Designing a Minibinder for a Bacillaceae Minor Capsid Protein

How does a small protein cover a surface where greasy side chains lie among charges and exposed backbone? That was the problem posed by this site on a minor capsid protein from Bacillaceae. Burying hydrocarbon is generally favorable, but a polar group that gives up its water needs a new partner.

Here is the target sequence: MAIIKQIPKKLLVHSVKYQPLIGNDGWNNEYGEEITINHVRVVPITSMNRSSNSEGKQANHTVIIDRVNSSYFPDDAKAGDKITFRGTGREATLVKYPSAFDSDPHHLAIEVI

And here is the starting minibinder, 84 residues long: SIIVDVDGNEIEVDVSNFLYDKENGPATLHATASVNGGRPFEMIAFLYEDEIYLAPVDPIGTLTQKEVDDIKRALKIIILKLLN

A model of the two together, with the target as the first chain:
Amino acid sequence: MAIIKQIPKKLLVHSVKYQPLIGNDGWNNEYGEEITINHVRVVPITSMNRSSNSEGKQANHTVIIDRVNSSYFPDDAKAGDKITFRGTGREATLVKYPSAFDSDPHHLAIEVI
Amino acid sequence: SIIVDVDGNEIEVDVSNFLYDKENGPATLHATASVNGGRPFEMIAFLYEDEIYLAPVDPIGTLTQKEVDDIKRALKIIILKLLN
């Protein structure tokens, strides 16, 4: 199988707060329990990397959460979930669980606006 | 895009972002890579202690180990050029 090493903690220099989207009351999103995830990597991206036809939303960052080395691994993250980085809350717009060879994910990649 | 020949494979890399600063740690490349004109794979690469660590954005399970290694070598060449 194609072997991809887990991302070492020394590269996972950031922390975020994660809240799953659990509903909407017609005016405001409702979020579940806030969880601090340590040992993540927040990577800025440029607007030139995004499709212009997504619903007017442009991702500003990619959040990488390593399945092994990050302090918590959300199993069911999805678009609409909230990621707070350095005090700024952002909406997840694209969530992927890339695997290398087997069905278990290597990491979680979350694009946020 | 940048084309790098690595050990019999032609690796085409389209760089979308490069980050190097002390607050974010080692050099980071956000790119799309394809092997010999095949399907492009989006990934993030980190250069740490002279090795490339990948955080694939697209699943890479269809790539062989040699193809992954050749991509890593191509990305390392590009990162080192960007650092200079």

None of these binders was made or tested, so every structure and outcome you will meet was computed. Each mutant was built on, and compared with, the best design up to that point, which I will call the parent sequence.

1. We begin with I44L, in the binder's fourth strand, where Ile44 rested against target Thr62 and Ile64. The predicted verdict on I44L was essentially unchanged binding. Leucine kept Ile64 but let go of Thr62, and binder Phe46 lost its own contact with Ile64. Apparently a differently branched side chain of the same size was an adequate substitute.

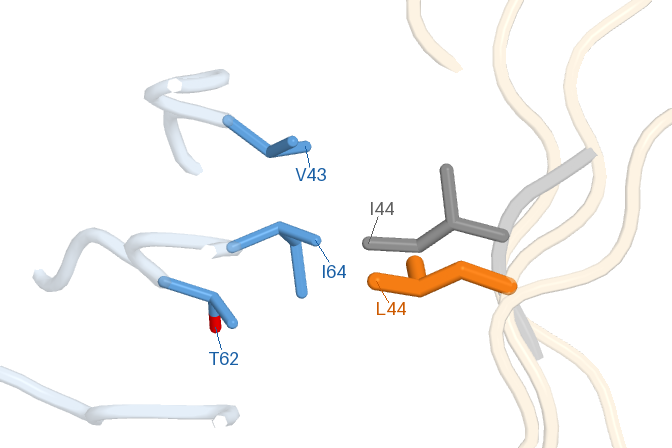
I44L is shown with the old side chain in gray, the new one in orange, and target Val43, Thr62 and Ile64 in blue. Dashes in these pictures mark polar contacts in a single prediction; a bond that most other predictions lack is treated as absent in the text.

2. S16A removed a hydroxyl from the second strand, where the serine only grazed target Thr46 and Asn49. Modelled engagement of the target stayed about the same. Alanine settled against target Met48, and the hydroxyl had probably been contributing little.

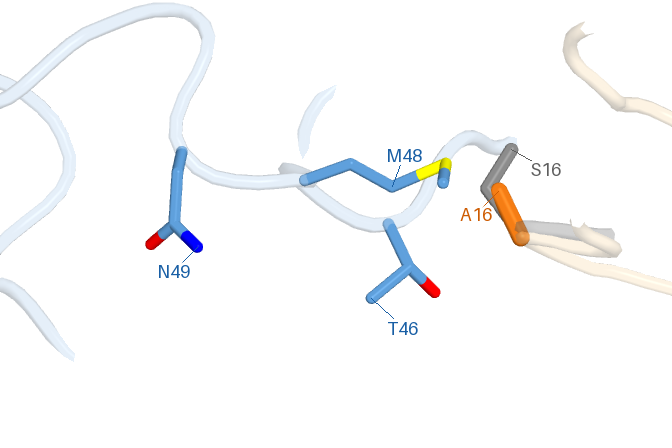
S16A is shown with target Thr46, Met48 and Asn49.

3. Q65L takes us to the first helix, where the glutamine lay against target Ala2 and hydrogen-bonded to the backbone of Ile3. The mutant showed much the same predicted binding. Leucine touched target Met1 and Phe101 instead, and binder Val68 also reached Phe101, so new nonpolar contact may have paid for the lost hydrogen bond.

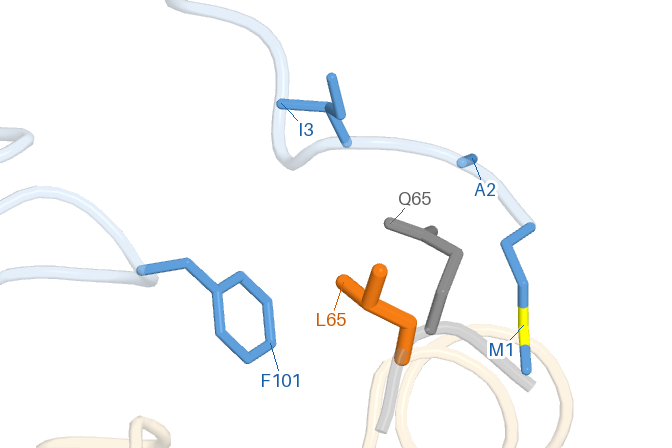
Q65L appears with target Met1, Ala2, Ile3 and Phe101.

4. S16L put a larger, oily group in place of the serine near target Thr46 and Asn49. In this mutant, computed recognition of the target was intact. Leucine merely brushed Thr46, and binder Leu54 lost its packing against target Ile4. The added bulk seems to have found nothing to fill.

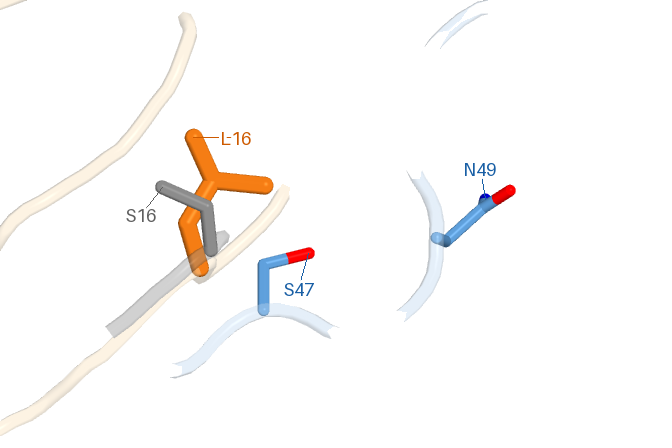
S16L is drawn beside target Ser47 and Asn49.

5. L54Y placed an aromatic ring in the fifth strand, where the leucine leaned on target Ile4. Our model suggested that L54Y severely hindered recognition of the target. No reliable bound arrangement emerged, so I cannot give you new contacts. Perhaps the ring did not fit the space that leucine occupied.

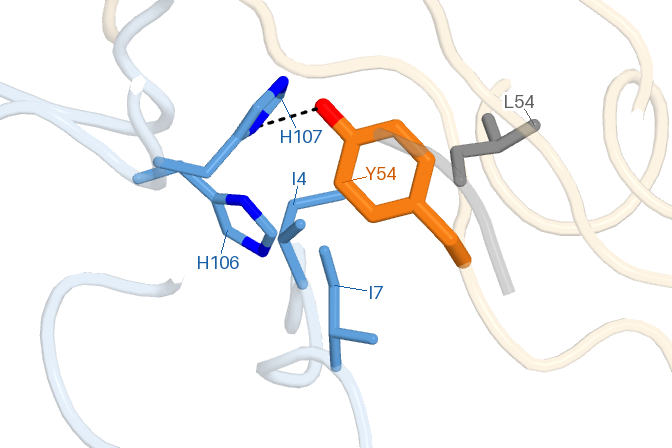
L54Y is shown with target Ile4, Ile7, His106 and His107.

6. Next door, A55K swapped a methyl group that nestled against target Ile64 and His107 for a long, positively charged side chain. The predicted binding outlook was negative. The mutant could not be placed on the target with confidence, but lysine plausibly needed more room and more water than this spot offered.

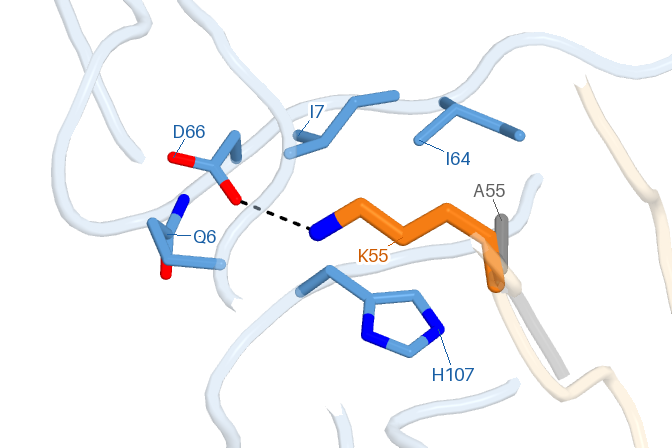
A55K appears among target Gln6, Ile7, Ile64, Asp66 and His107.

7. A55L enlarged the same alanine, facing target Ile64 and His107, without adding a charge. The computed verdict was reduced binding. Again the bound geometry was uncertain. Since both lysine and leucine fell short, size looked like the common difficulty.

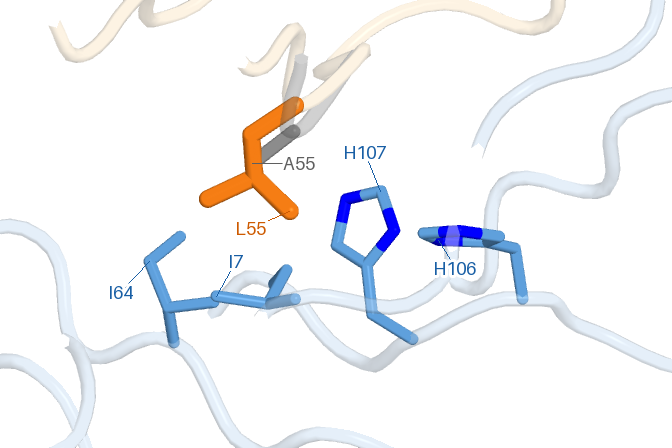
A55L is shown with target Ile7, Ile64, His106 and His107.

8. L54R replaced the leucine beside target Ile4 with arginine. Predicted engagement of the target waned sharply, and there was no trustworthy complex to inspect. Arginine and tyrosine are both larger and more polar than leucine, and either might have disturbed the seating of this strand.

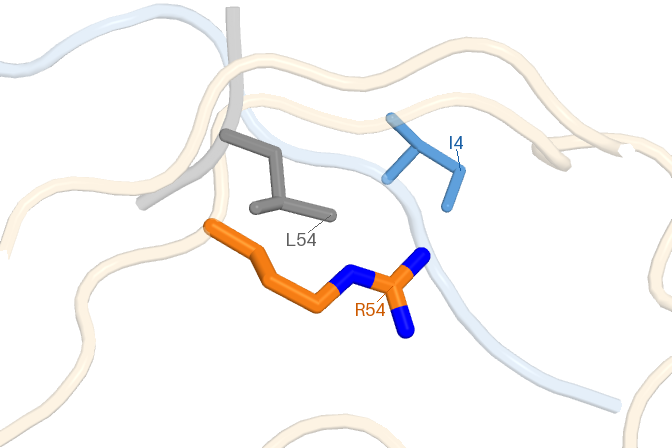
L54R is drawn next to target Ile4.

9. V68P put proline into the first helix, at a valine that lightly touched target Ala2 and Ile4. The mutant showed about the same modelled binding. Proline made contact with target Ile4 and Phe101, which may have offset the strain it usually brings to a helix.

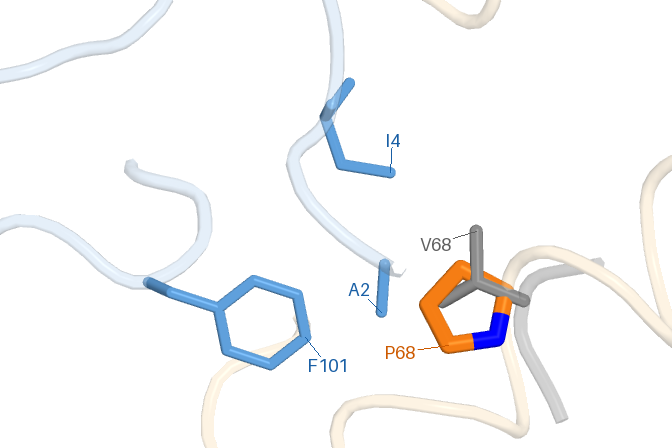
V68P appears with target Ala2, Ile4 and Phe101.

10. F46L removed a fourth-strand ring that spanned target Ile7, Leu11, Arg41 and Ile64. In this mutant, predicted recognition of the target was preserved. Yet leucine retained only Arg41, so the contacts do not explain the tolerance. The starting design was still the parent sequence.

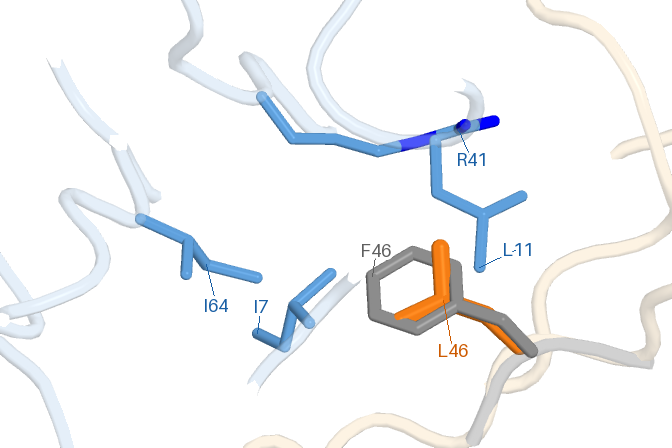
F46L is shown with target Ile7, Leu11, Arg41 and Ile64.

11. V57F introduced a ring in the loop after the fifth strand, where the valine lay against target Lys96. Our model suggested that V57F greatly enhanced recognition of the target. Phenylalanine reached Thr62 and Ala109 on the target's strands, and binder Ile60 gained a backbone-to-backbone hydrogen bond with target Ser99. Those small strand residues probably left room for a broad ring, which may in turn have helped seat the loop. This mutant became the parent sequence.

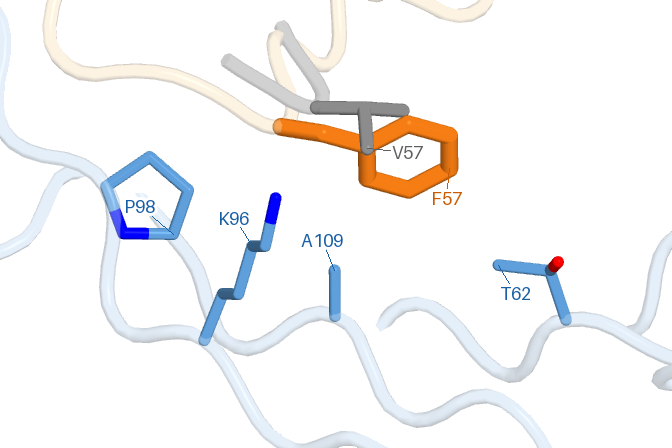
V57F is drawn with target Thr62, Lys96, Pro98 and Ala109.

12. With Phe57 in place, P56Q changed the neighboring proline, which touched target Ile4 and His107 and hydrogen-bonded to His107 through its backbone. The computed binding outlook was unfavorable. Glutamine kept that bond, contacted target Ala109 and hydrogen-bonded to Glu111, while binder Phe57 left Thr62 and Ala109 for Ile4. The new bond perhaps failed to repay the cost of taking a polar group out of water.

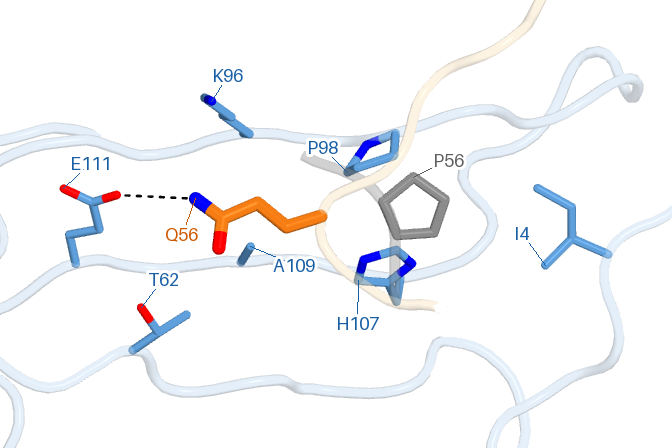
P56Q appears with target Ile4, Thr62, Lys96, Pro98, His107, Ala109 and Glu111.

13. P56E put an acid in place of that same proline beside target Ile4 and His107. The predicted verdict was weaker binding. Glutamate kept the backbone bond, touched target Ala109 and formed a salt bridge with Lys96, but it also approached the target's negative Glu111, and binder Phe57 lost Thr62. Repulsion and partial burial of the charge may have outweighed the salt bridge.

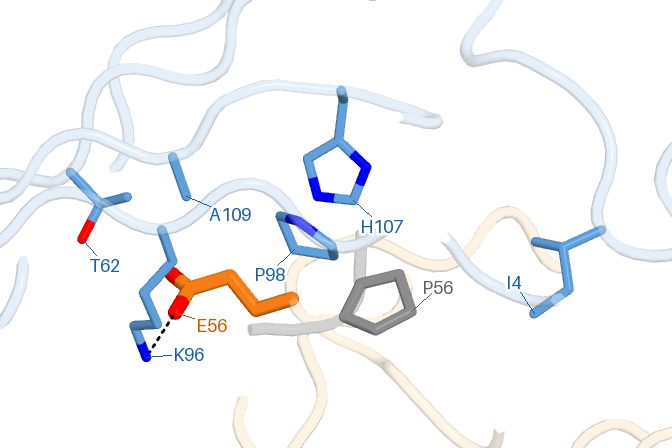
P56E is shown with target Ile4, Thr62, Lys96, Pro98, His107 and Ala109.

14. E51W replaced a fifth-strand glutamate that formed a salt bridge with target Lys5. Modelled engagement of the target waned. Tryptophan found no lasting partner, binder Tyr53 lost contact with Lys5, and the salt bridge from binder Asp58 to target Lys96 disappeared too. The original charge pair had likely helped hold this edge of the interface.

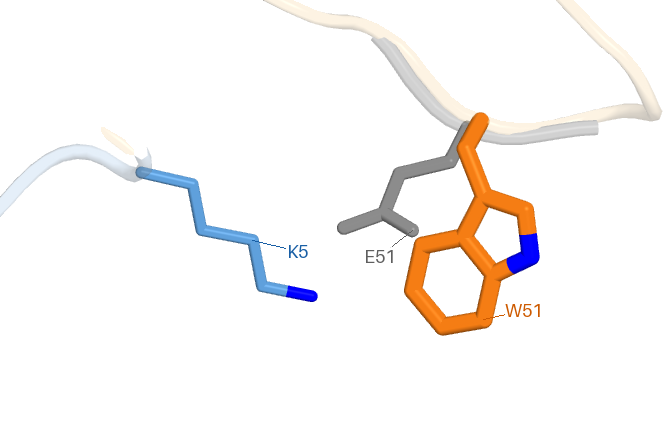
E51W is drawn beside target Lys5.

15. E51R reversed the charge of that glutamate paired with target Lys5. The mutant showed reduced predicted binding. Arginine now put one positive charge near another, and binder Tyr53 again parted from Lys5. Taken with the tryptophan result, this argued for an acid here.

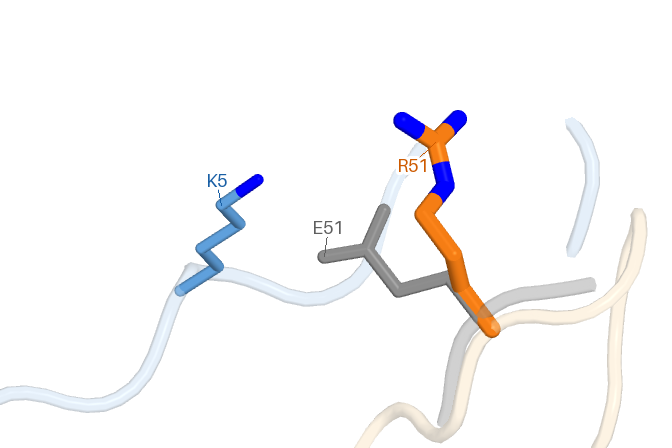
E51R is shown beside target Lys5.

16. P56V gave the proline's place against target Ile4 and His107 to a branched hydrocarbon. In this mutant, computed recognition of the target was intact, and the parent sequence stayed as it was. Valine kept the backbone bond to His107, and binder Glu42 gained a salt bridge with target Lys96. Notice that binder Phe57 lost target Thr62 and Ala109 here too, so that shift alone could not explain the glutamine result. A preference for compact, nonpolar side chains would fit all three substitutions.

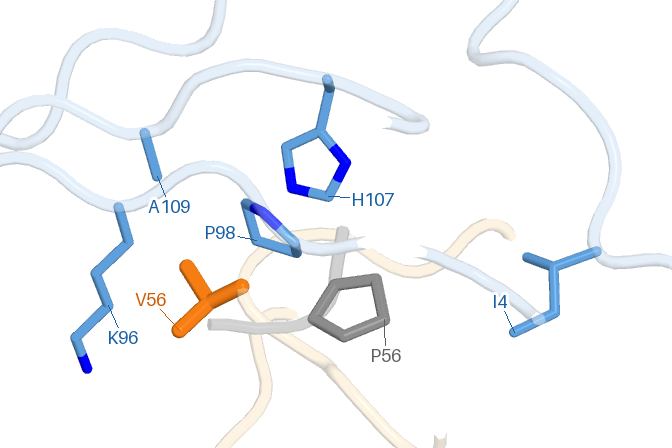
P56V appears with target Ile4, Lys96, Pro98, His107 and Ala109.

17. L54I moved the branch point of a leucine that, in this parent sequence, only skimmed target Ile4, Ile7 and His106. Our model suggested that L54I hindered recognition of the target. Isoleucine did pack against Ile4, so the contacts offer no explanation. With tyrosine and arginine also disfavored, I suspect that leucine's particular shape mattered within the binder itself.

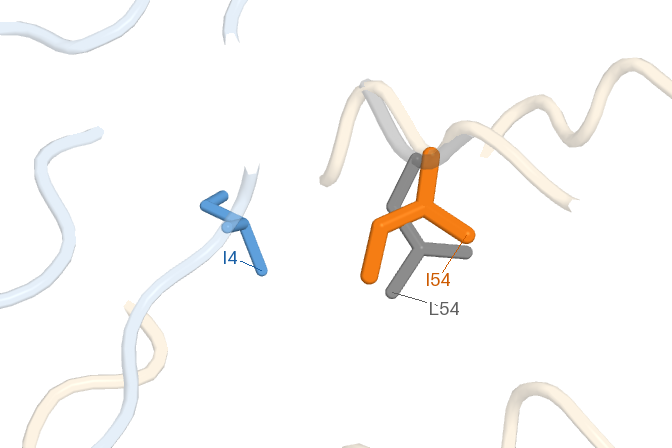
L54I is drawn with target Ile4.

18. A55M put a flexible, sulfur-containing side chain where alanine met target Ile64 and His107. The predicted binding outlook was negative. Methionine touched target Ile7 and Ile64 but gave up His107. The binder's fourth strand changed partners as well: Ile44 traded target Val43 and Thr62 for Ile45, Phe46 lost Ile64, and Glu42 gained Ser47 and Met48. As with lysine and leucine, extra bulk probably prevented a close fit.

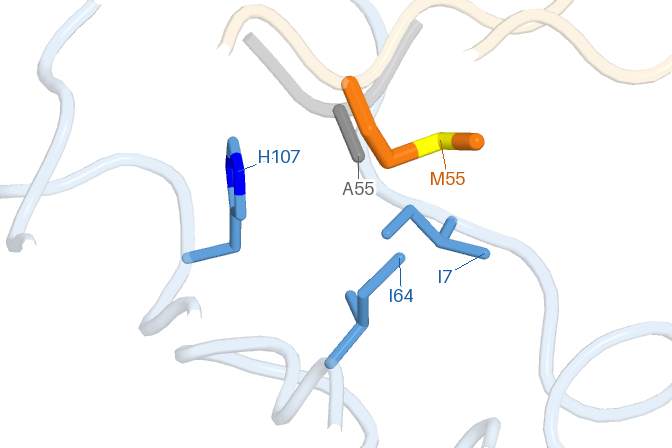
A55M is shown with target Ile7, Ile64 and His107.

19. P59D changed a loop proline that made only glancing contact with target Pro98 and Ser99. The computed verdict was improved binding. Aspartate hydrogen-bonded to both the backbone and the side chain of Ser99, although binder Ile44 lost target Thr62 and binder Phe46 lost target Val43. A short hydrogen-bond acceptor seemed to suit this polar stretch of target loop, and the mutation was kept.

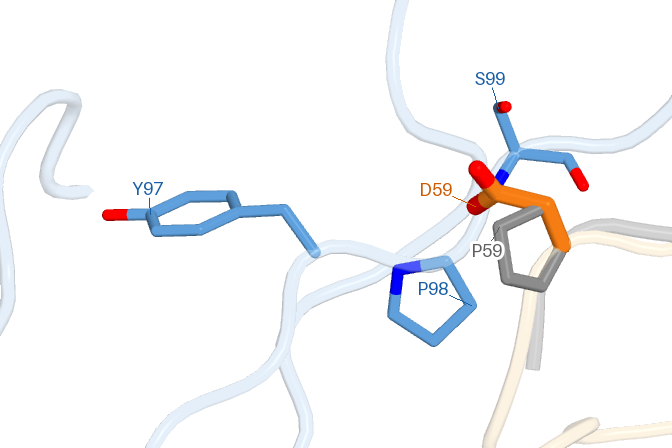
P59D appears with target Tyr97, Pro98 and Ser99.

The best design overall therefore carried V57F and P59D. Its predicted binding was far better than that of the starting design, and its interface was modelled with confidence.

Here is its sequence: SIIVDVDGNEIEVDVSNFLYDKENGPATLHATASVNGGRPFEMIAFLYEDEIYLAPFDDIGTLTQKEVDDIKRALKIIILKLLN

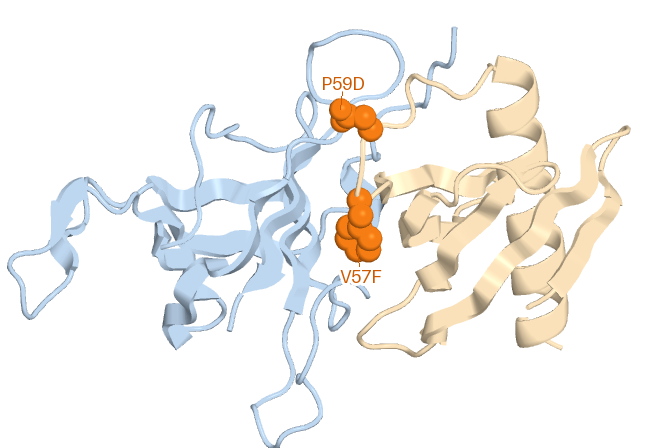
The whole final complex is shown with the target in pale blue, the binder in pale orange, and the side chains changed by V57F and P59D as orange spheres.

So what does this target want from a binder? The predictions favored an interface carried by the binder's fifth strand and the loop after it. Along the strand, that meant an acid at position 51 for target Lys5, leucine at 54, a tiny alanine at 55 against target Ile64 and His107, and compact proline or valine at 56. In the loop, it meant an aromatic ring at 57 over target Thr62 and Ala109, and aspartate at 59 for target Ser99. Around these, binder Asp58 paired with target Lys96, and the backbones of binder Ile60 and Gly61 bonded to those of target Ser99 and Ala100, though those binder positions were never varied.

Binder positions 16, 44, 46, 65 and 68 tolerated the mutations tried, without clear gain. What the predictions argued against was added bulk at 55, replacing the leucine at 54 even with its isomer, long polar side chains at 56, and giving up the negative charge at 51.